# Mutations in a minibinder against an Spx/MgsR family protein

## The starting design

The starting design was a minibinder of 63 residues in three helices, set against an Spx/MgsR family RNA polymerase-binding regulatory protein from a Gammaproteobacteria bacterium.

Target sequence: MLKVFGIPNCDQVKKSQKWLKDRGIEFEFHDYKKQNITKKQLGEWCKEIKWEILLNKRSRTWKEISGKELSEKDKSNFTQAKAITLMQQNPTLIKRPVIQNGKTITVGFDDKIFCQNYK

Starting binder: NSFLTDDEMFERSKRAVRIIGKIIGDKELAEDYVMDIEDEVIEEPEKGREIFEKYLKKMEKKL

Folding the sequences together gives this model.
């Protein structure tokens, strides 16, 4: 079963769901704000794509953390484990949507990428 | 609820930002601000009107 992870009412999430529905592709939707994403799930994604790809560096939360709240040691030693913890605690730090079909993981909406991976 | 749902206000604000982006010829900036609006409203939904007004003012300064 294909899974779509994100936050409803975001344009890329809506585009992704419409793209799948228009093609008769069944999927489950996981709302980051209603059901916490687990560190385990984030870790499984990071086996297939780099955590830097998942991280929404555009968010205000990221800009505040990276500019003011990370120590100099934390900045030089920023790791996948720290990223996973921050994303689990702050859902807007996770790019949306994340779409999973078995081991295939894609981030964001892109018609060409969707055609290559989901039909 | 307001006389407009949160979803309707959200969509109207994003549309306004995109319209200005088209007028100034900078659709990329408009999409950047739409993403910023989405992130901020998700984090602070009760400040939605204030957030929308902030980004509309930023776009209008580009006119």
């Amino acid at each position: 079963m294909l899974k779509v992870f994100g936050i409803p009412n975001c344009d890329q999430v809506k585009k992704s769901q419409k793209w799948l529905k228009d093609r008769g592709i069944e999927f489950e939707f996981h709302d980051y704000k209603k059901q916490n994403i687990t560190k385990k799930q984030l870790g499984e994604w990071c086996k297939e794509i780099k955590w830097e790809i998942l991280l929404n560096k555009r968010s205000r939360t990221w800009k505040e953390i990276s500019g003011k709240e990370l120590s100099e040691k934390d900045k030089s030693n920023f790791t996948q484990a720290k990223a996973i913890t921050l994303m689990q605690q702050n859902p807007t730090l996770i790019k949306r949507p994340v779409i999973q079909n078995g081991k295939t993981i894609t981030v964001g909406f892109d018609d060409k990428i969707f055609c290559q991976n989901y039909k | 609820n307001s006389f407009l749902t949160d979803d309707e206000m959200f969509e109207r604000s994003k549309r306004a930002v995109r319209i200005i982006g088209k007028i100034i010829g900078d659709k990329e900036l408009a999409e950047d601000y739409v993403m910023d609006i989405e992130d901020e409203v998700i984090e602070e939904p009760e400040k939605g009107r204030e957030i929308f007004e902030k980004y509309l003012k930023k776009m209008e300064k580009k006119l």

All complexes were modelled, and all binding outcomes were predicted from them rather than measured.

The binder's second helix supplied most of the interface, presenting acidic side chains to the target's Arg58, Arg60 and Arg96. Its first helix lay beside the target's Asp11. Each trial mutated the template, meaning the best design so far. Below, residues belong to the binder unless assigned to the target.

## Trial 1: Ala39, Gln40 and Thr43

This trial put alanine in place of Asp39, glutamine in place of Glu40 and threonine in place of Glu43. Asp39 had engaged the target's Asn56, Ser59 and Arg96, Glu40 its Arg60, and Glu43 its Thr61 and Thr92. The mutations seemed to lower predicted affinity. No reliable pose emerged, perhaps because so much negative charge was withdrawn from a basic surface.

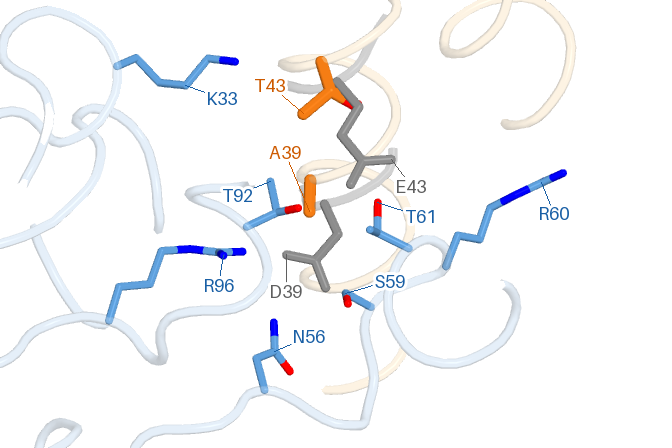
Ala39 and Thr43, laid onto the template's pose, near target Asn56, Thr92 and Arg96, with old side chains gray, new ones orange and target residues blue. These views use one predicted model apiece and draw its polar contacts as dashes; the text counts only contacts that most of the models share.

## Trial 2: Gln35, Gln42 and Asp51

Glutamine went in place of both Met35 and Ile42, and aspartate in place of Ile51. Met35 had grazed the target's Gln12, Arg58 and Arg96, Ile42 had rested on its Ile7, Lys33 and Thr92, and Ile51 had lacked a lasting contact. In a word, the prediction was neutral, and the template stayed.

In a shifted pose, Gln35 hydrogen-bonded to the target's backbone around Arg96, and Asp51 paired with its Arg60. Gln42 made little contact, and bonds from Asp32, Asp39 and Glu43 were lost, possibly cancelling the gains.

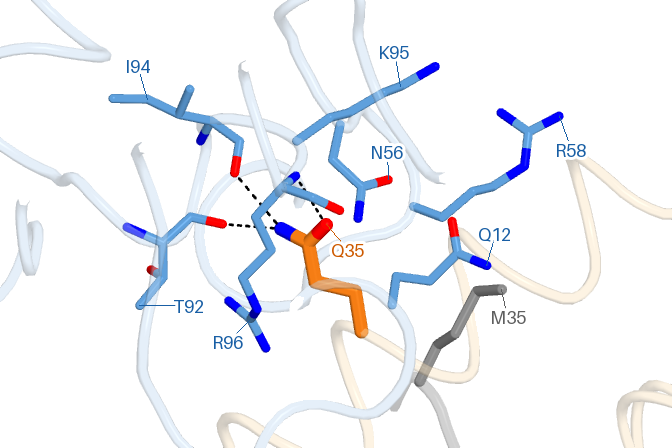
Glutamine in place of Met35, near target Thr92, Ile94 and Arg96.

## Trial 3: Tyr7, Asn14 and Trp35

Tyrosine went in place of Asp7, asparagine in place of Lys14 and tryptophan in place of Met35. Asp7 and Met35 had only brushed the target, whereas Lys14 had bonded to its Asn9 backbone and Asp11. The variant was a predicted regression from the template. It found no convincing pose; a lost salt bridge or crowding by tryptophan could have been responsible.

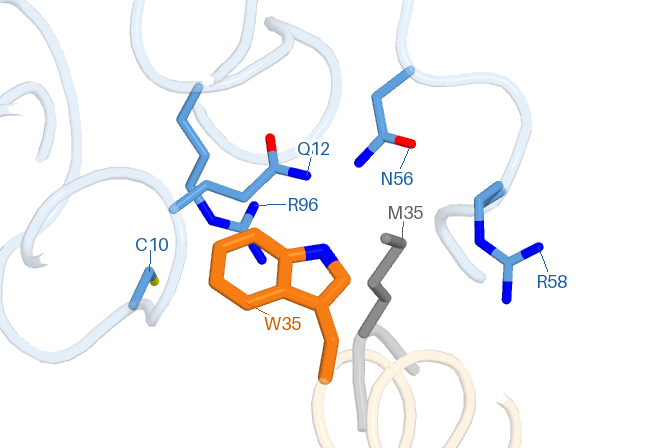
Trp35, laid onto the template's pose, near target Gln12, Arg58 and Arg96.

## Trial 4: His38, Thr39 and Leu42

Histidine went in place of Glu38, threonine in place of Asp39 and leucine in place of Ile42. Both acids had formed salt bridges with the target's Arg96, while Ile42 had leaned on its Ile7, Lys33 and Thr92. Modelled affinity appeared to fall. The binder's position became uncertain, plausibly because that arginine lost its acidic partners.

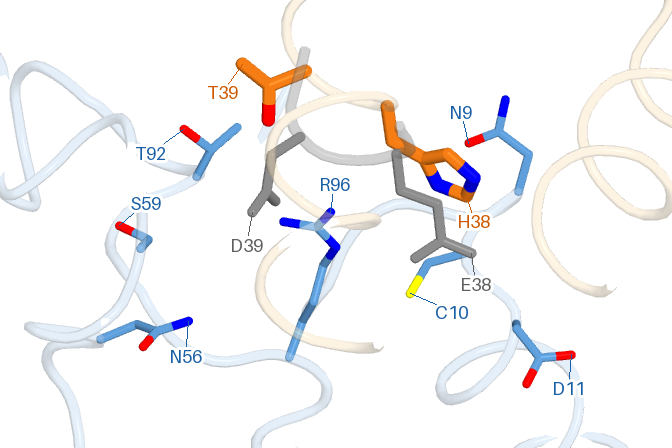
His38 and Thr39, near target Cys10, Asn56 and Arg96.

## Trial 5: Tyr32, Asp38 and Ser43

Tyrosine went in place of Asp32, aspartate in place of Glu38 and serine in place of Glu43. The old residues had reached the target's Arg58, Arg96 and Thr92, respectively. Put briefly, predicted binding was worse. No dependable pose formed. Aspartate kept the charge with less reach, but its effect could not be separated from the other losses.

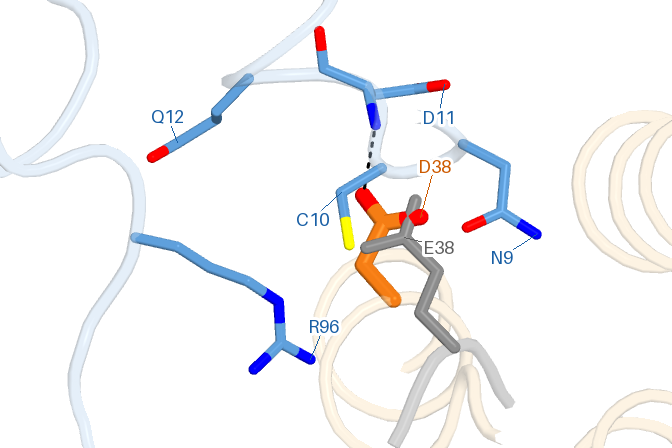
Aspartate in place of Glu38, near target Cys10, Asp11 and Arg96.

## Trial 6: Ala14, Gln18 and Gln38

Alanine went in place of Lys14, and glutamine in place of both Arg18 and Glu38. The basic residues had paired with the target's Asp11, and Glu38 with its Arg96. The prediction marked a step back from the template. The complex was poorly defined, as might follow from neutralizing salt bridges on both helices.

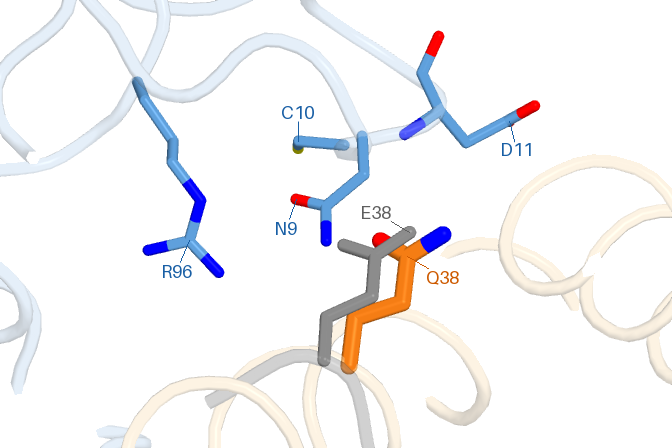
Glutamine in place of Glu38, near target Cys10, Asp11 and Arg96.

## Trial 7: Gln35, Pro39 and Glu58

Glutamine went in place of Met35, proline in place of Asp39 and glutamate in place of Lys58. Met35 had skimmed the surface, Asp39 had bonded to the target's Asn56 and Arg96, and Lys58 had held no stable contact. Predicted affinity appeared far higher, and all three mutations entered the template.

The pose shifted. Gln35 hydrogen-bonded to the target's Gln12 and Arg96 backbone, Pro39 nestled against its Ile7, Thr92 and Arg96, and Glu58 brushed its Lys63. Asp26 and Leu29 now met the target's Arg58, while Ile42 and Glu43 gave up earlier contacts. An amide can bond to exposed backbone far better than methionine, and proline offers a compact nonpolar ring. These features may have worked together, since Gln35 had brought no net gain in trial 2's combination.

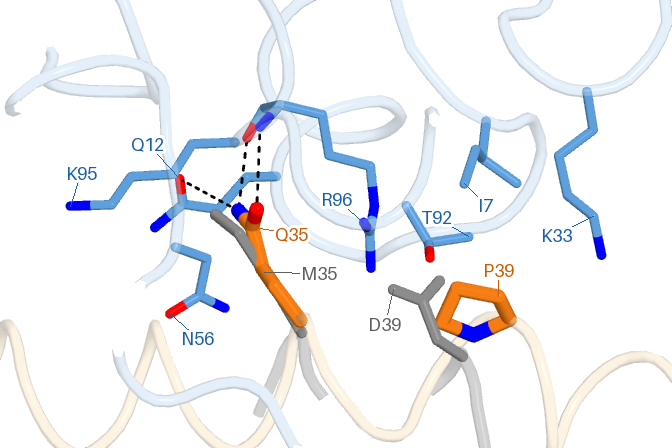
Gln35 and Pro39, with the old binder laid onto the new pose, near target Ile7, Gln12, Thr92 and Arg96.

## Trial 8: Ile38

Isoleucine went in place of Glu38, which had lain against the target's Cys10, hydrogen-bonded to its Asp11 backbone and paired with its Arg96. The computed verdict was far worse. No credible pose remained. Given the earlier combinations that altered this position, the site probably required both the charge and the reach of glutamate.

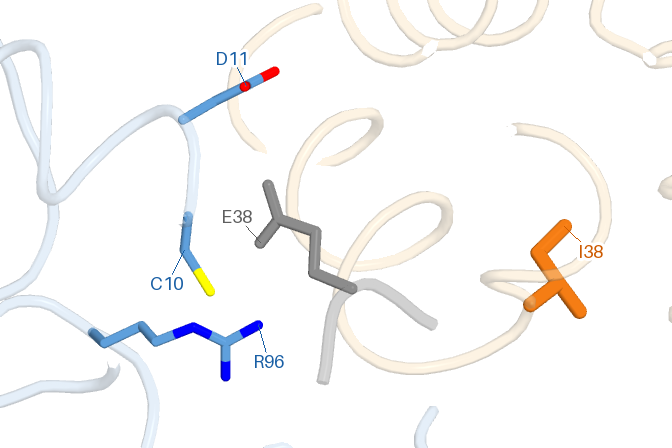
Ile38, laid onto the template's pose, near target Cys10, Asp11 and Arg96.

## Trial 9: Ser31

Serine went in place of Glu31, a hydrogen-bonding partner of the target's Gln12. Against the template, this was a large predicted regression. Serine kept the bond, although Pro39 left the target's Ile7. The contacts hardly explained the result; serine's weaker preference for helices may have contributed.

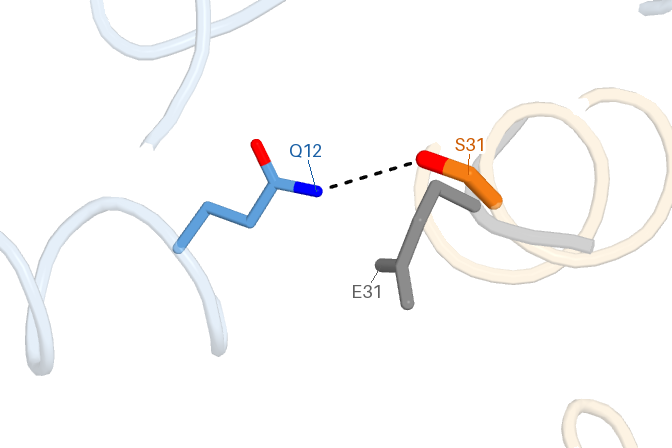
Serine in place of Glu31, beside target Gln12.

## Trial 10: Glu35, Asn42 and Leu51

Glutamate went in place of Gln35, asparagine in place of Ile42 and leucine in place of Ile51. Gln35 had bonded to the target's Gln12 and Arg96, while the isoleucines had rested on its Asn9 and Arg60, respectively. Expected affinity seemed lower.

Glu35 kept the backbone bonding but not the bond to the target's Gln12. Asn42 made only slight contact, Leu51 stayed against the target's Arg60, and Pro39 lost its Ile7 and Thr92 contacts with the target. A looser fit around the proline was one plausible cause.

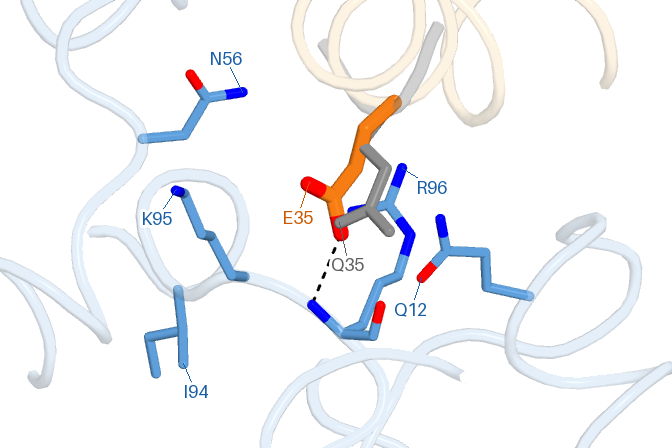
Glutamate in place of Gln35, near target Gln12, Lys95 and Arg96.

## Trial 11: Met35, Val38 and Glu39

Methionine went in place of Gln35, valine in place of Glu38 and glutamate in place of Pro39. All three old residues had touched the target's Arg96. In short, predicted binding was far worse. The binder could not be placed reliably, suggesting that a new acid at position 39 could not compensate for dismantling this cluster.

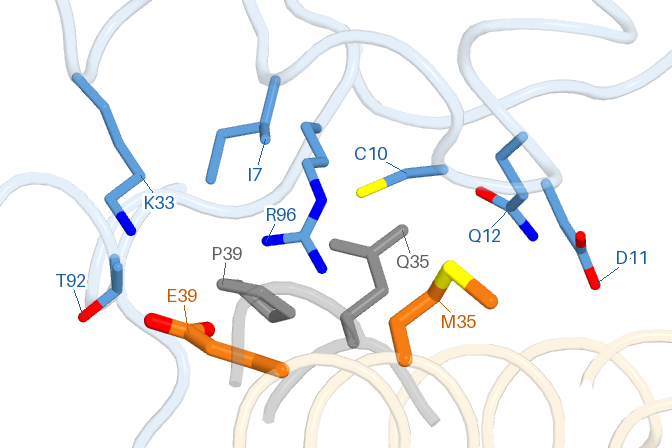
Met35 and Glu39, laid onto the template's pose, near target Gln12, Thr92 and Arg96.

## Trial 12: Phe29

Phenylalanine went in place of Leu29, which had lain against the target's Arg58. The variant was predicted to fall behind the template. The ring kept that contact and Tyr55 gained a hydrogen bond to the target's Arg60, but Glu31 lost its bond to the target's Gln12. The extra bulk may have nudged the helix.

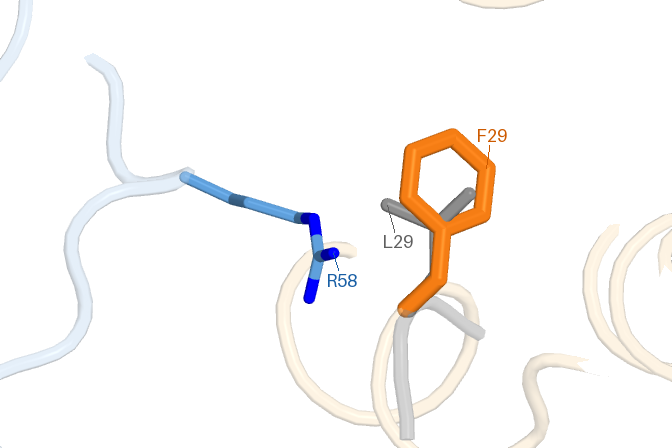
Phenylalanine in place of Leu29, beside target Arg58.

## Trial 13: Ser31, Leu51 and Arg55

Serine went in place of Glu31, leucine in place of Ile51 and arginine in place of Tyr55. Glu31 had bonded to the target's Gln12, Ile51 had touched its Arg60, and Tyr55 had grazed its Arg58 and Arg60. Modelled affinity looked far lower. No trustworthy pose resulted. Ser31 had already been costly alone, and Arg55 may have added repulsion from the target's arginines.

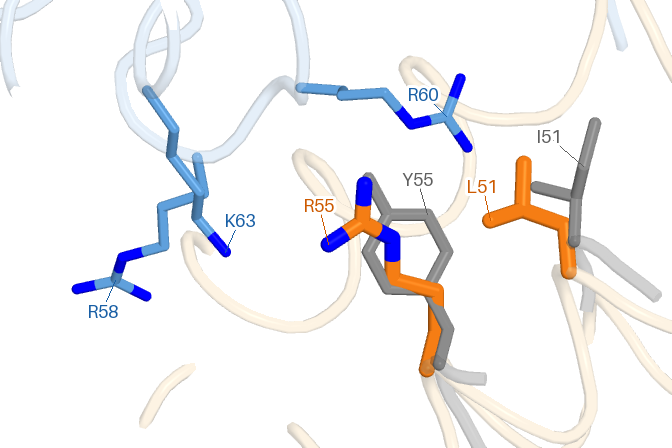
Leu51 and Arg55, near target Arg58, Arg60 and Lys63.

## Trial 14: Gln42

Glutamine went in place of Ile42, which had rested on the target's Asn9. In a word, the prediction was better, and the mutation joined the template. Gln42 hydrogen-bonded to the target's Pro8 backbone, and Glu43 gained a salt bridge with its Lys33. In this pose, a long amide apparently reached a loop backbone that the shorter asparagine of trial 10 had only brushed.

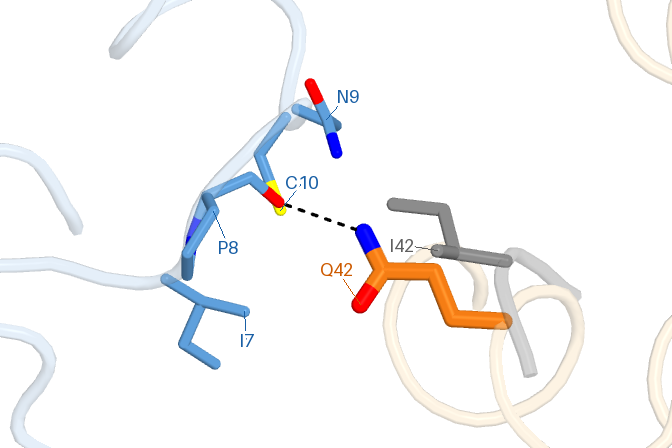
Glutamine in place of Ile42, near target Pro8 and Asn9.

## Trial 15: Leu23

Leucine went in place of Ile23, a first-helix residue without lasting target contact. The prediction showed essentially no change, so the template stood. Leucine also stayed clear of the target, which probably explained why so conservative an exchange mattered little.

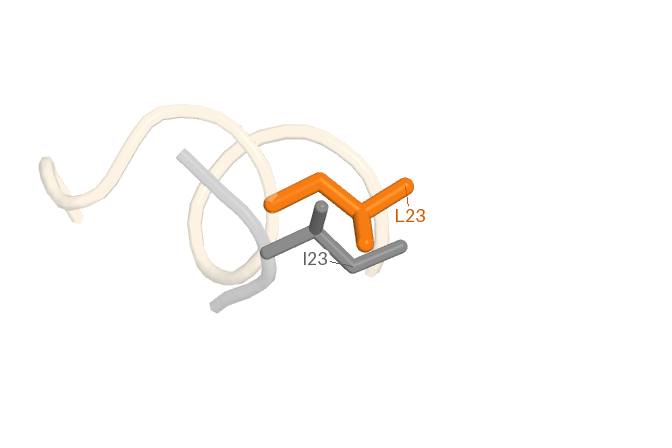
Leucine in place of Ile23, with no target residue close enough to be drawn.

## Trial 16: Leu23, Leu24 and Asp51

Leucine went in place of both Ile23 and Ile24, and aspartate in place of Ile51. Only Ile51, on the third helix, had steadily touched the target, at its Arg60. Predicted affinity seemed higher, and all three mutations were carried forward.

Asp51 formed a salt bridge with that arginine, and Asp36 drew against it as Tyr55 withdrew. Neither leucine engaged the target. Charge pairing was the likeliest explanation, although an indirect effect of Leu24 could not be excluded.

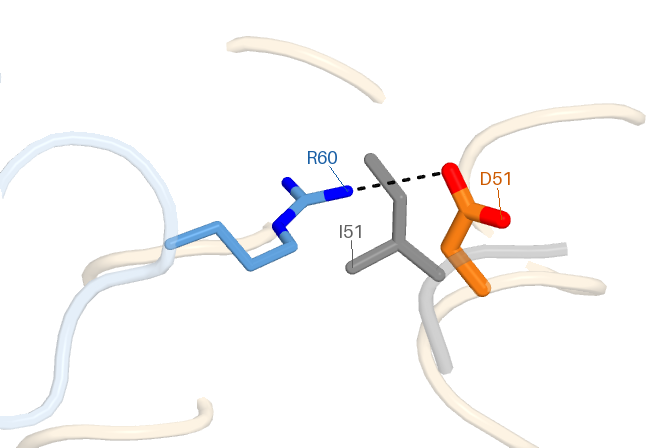
Aspartate in place of Ile51, beside target Arg60.

## Trial 17: Ala33, Phe43 and Leu55

Alanine went in place of Tyr33, phenylalanine in place of Glu43 and leucine in place of Tyr55. Tyr33 had lain against the target's Arg58, Glu43 had skimmed its Lys33, and Tyr55 had grazed its Arg58, Ser59 and Arg60. Summed up, the prediction was far worse.

Phe43 settled against the target's Lys33, but Ala33 and Leu55 made no lasting contact, and Asp36 lost a backbone bond to the target's Arg60. Removing the tyrosines may have left the arginine-bearing stretch less well supported.

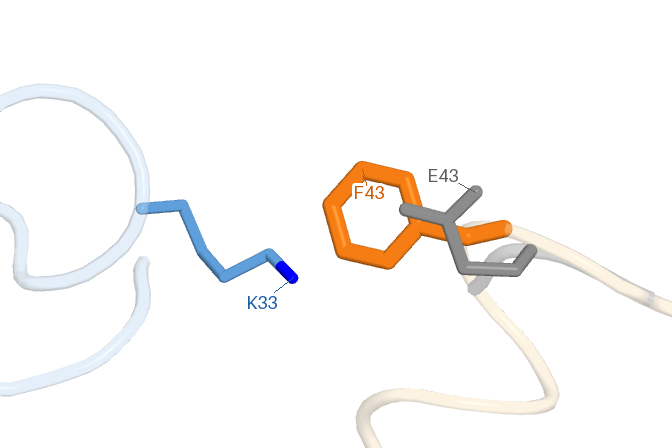
Phenylalanine in place of Glu43, beside target Lys33.

## Trial 18: Glu29

Glutamate went in place of Leu29, a nonpolar neighbour of the target's Arg58. The result was a large predicted regression from the template. Glu29 formed a salt bridge with that arginine, but Asp26 and Asp32 lost theirs, and Asp32 also released the target's Lys95. The new acid apparently competed with existing partners. Together with trial 12, this suggested a preference for a nonpolar side chain of moderate size.

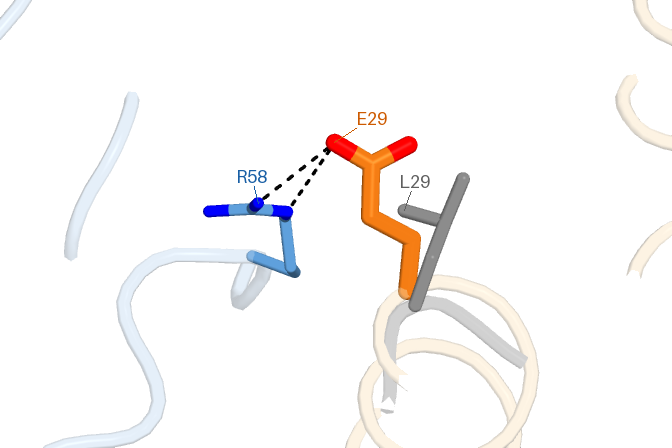
Glutamate in place of Leu29, beside target Arg58.

## The final design and the target's preferences

The best design came from trial 16 and carried Leu23, Leu24, Gln35, Pro39, Gln42, Asp51 and Glu58. Its modelled interface was confident, and its predicted binding far better than that of the start.

Final binder: NSFLTDDEMFERSKRAVRIIGKLLGDKELAEDYVQDIEPEVQEEPEKGREDFEKYLKEMEKKL

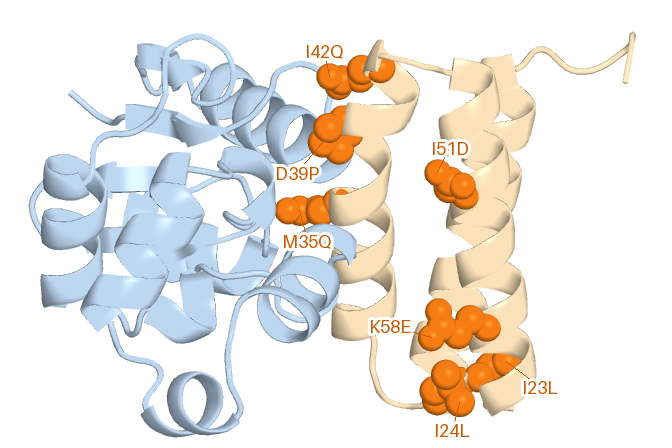
The final complex, with the target pale blue, the binder pale orange and side chains that differ from the start as orange spheres.

The predictions favored an interface carried by the second helix. Around the target's Arg96, they favored glutamate at position 38, with glutamine at 35 and proline at 39 as a combination. At the flanks, they favored glutamate at 31 by the target's Gln12 and glutamine at 42 by its Pro8 backbone.

In the preferred model, the target's Arg58 received both charge, from Asp26 and Asp32, and nonpolar support, from Leu29 and Tyr33. Its Arg60 paired with Asp36, Glu40 and Asp51, and its Asp11 with Lys14 and Arg18, although none of these charged binder residues was tested alone.

The predictions disfavored replacing Glu38, shortening Glu31 to serine, and putting phenylalanine or glutamate at position 29. Combinations that stripped established salt bridges or the tyrosines also fared poorly. Added negative charge appeared useful beside the target's Arg60, but not where it displaced the acids already paired with its Arg58.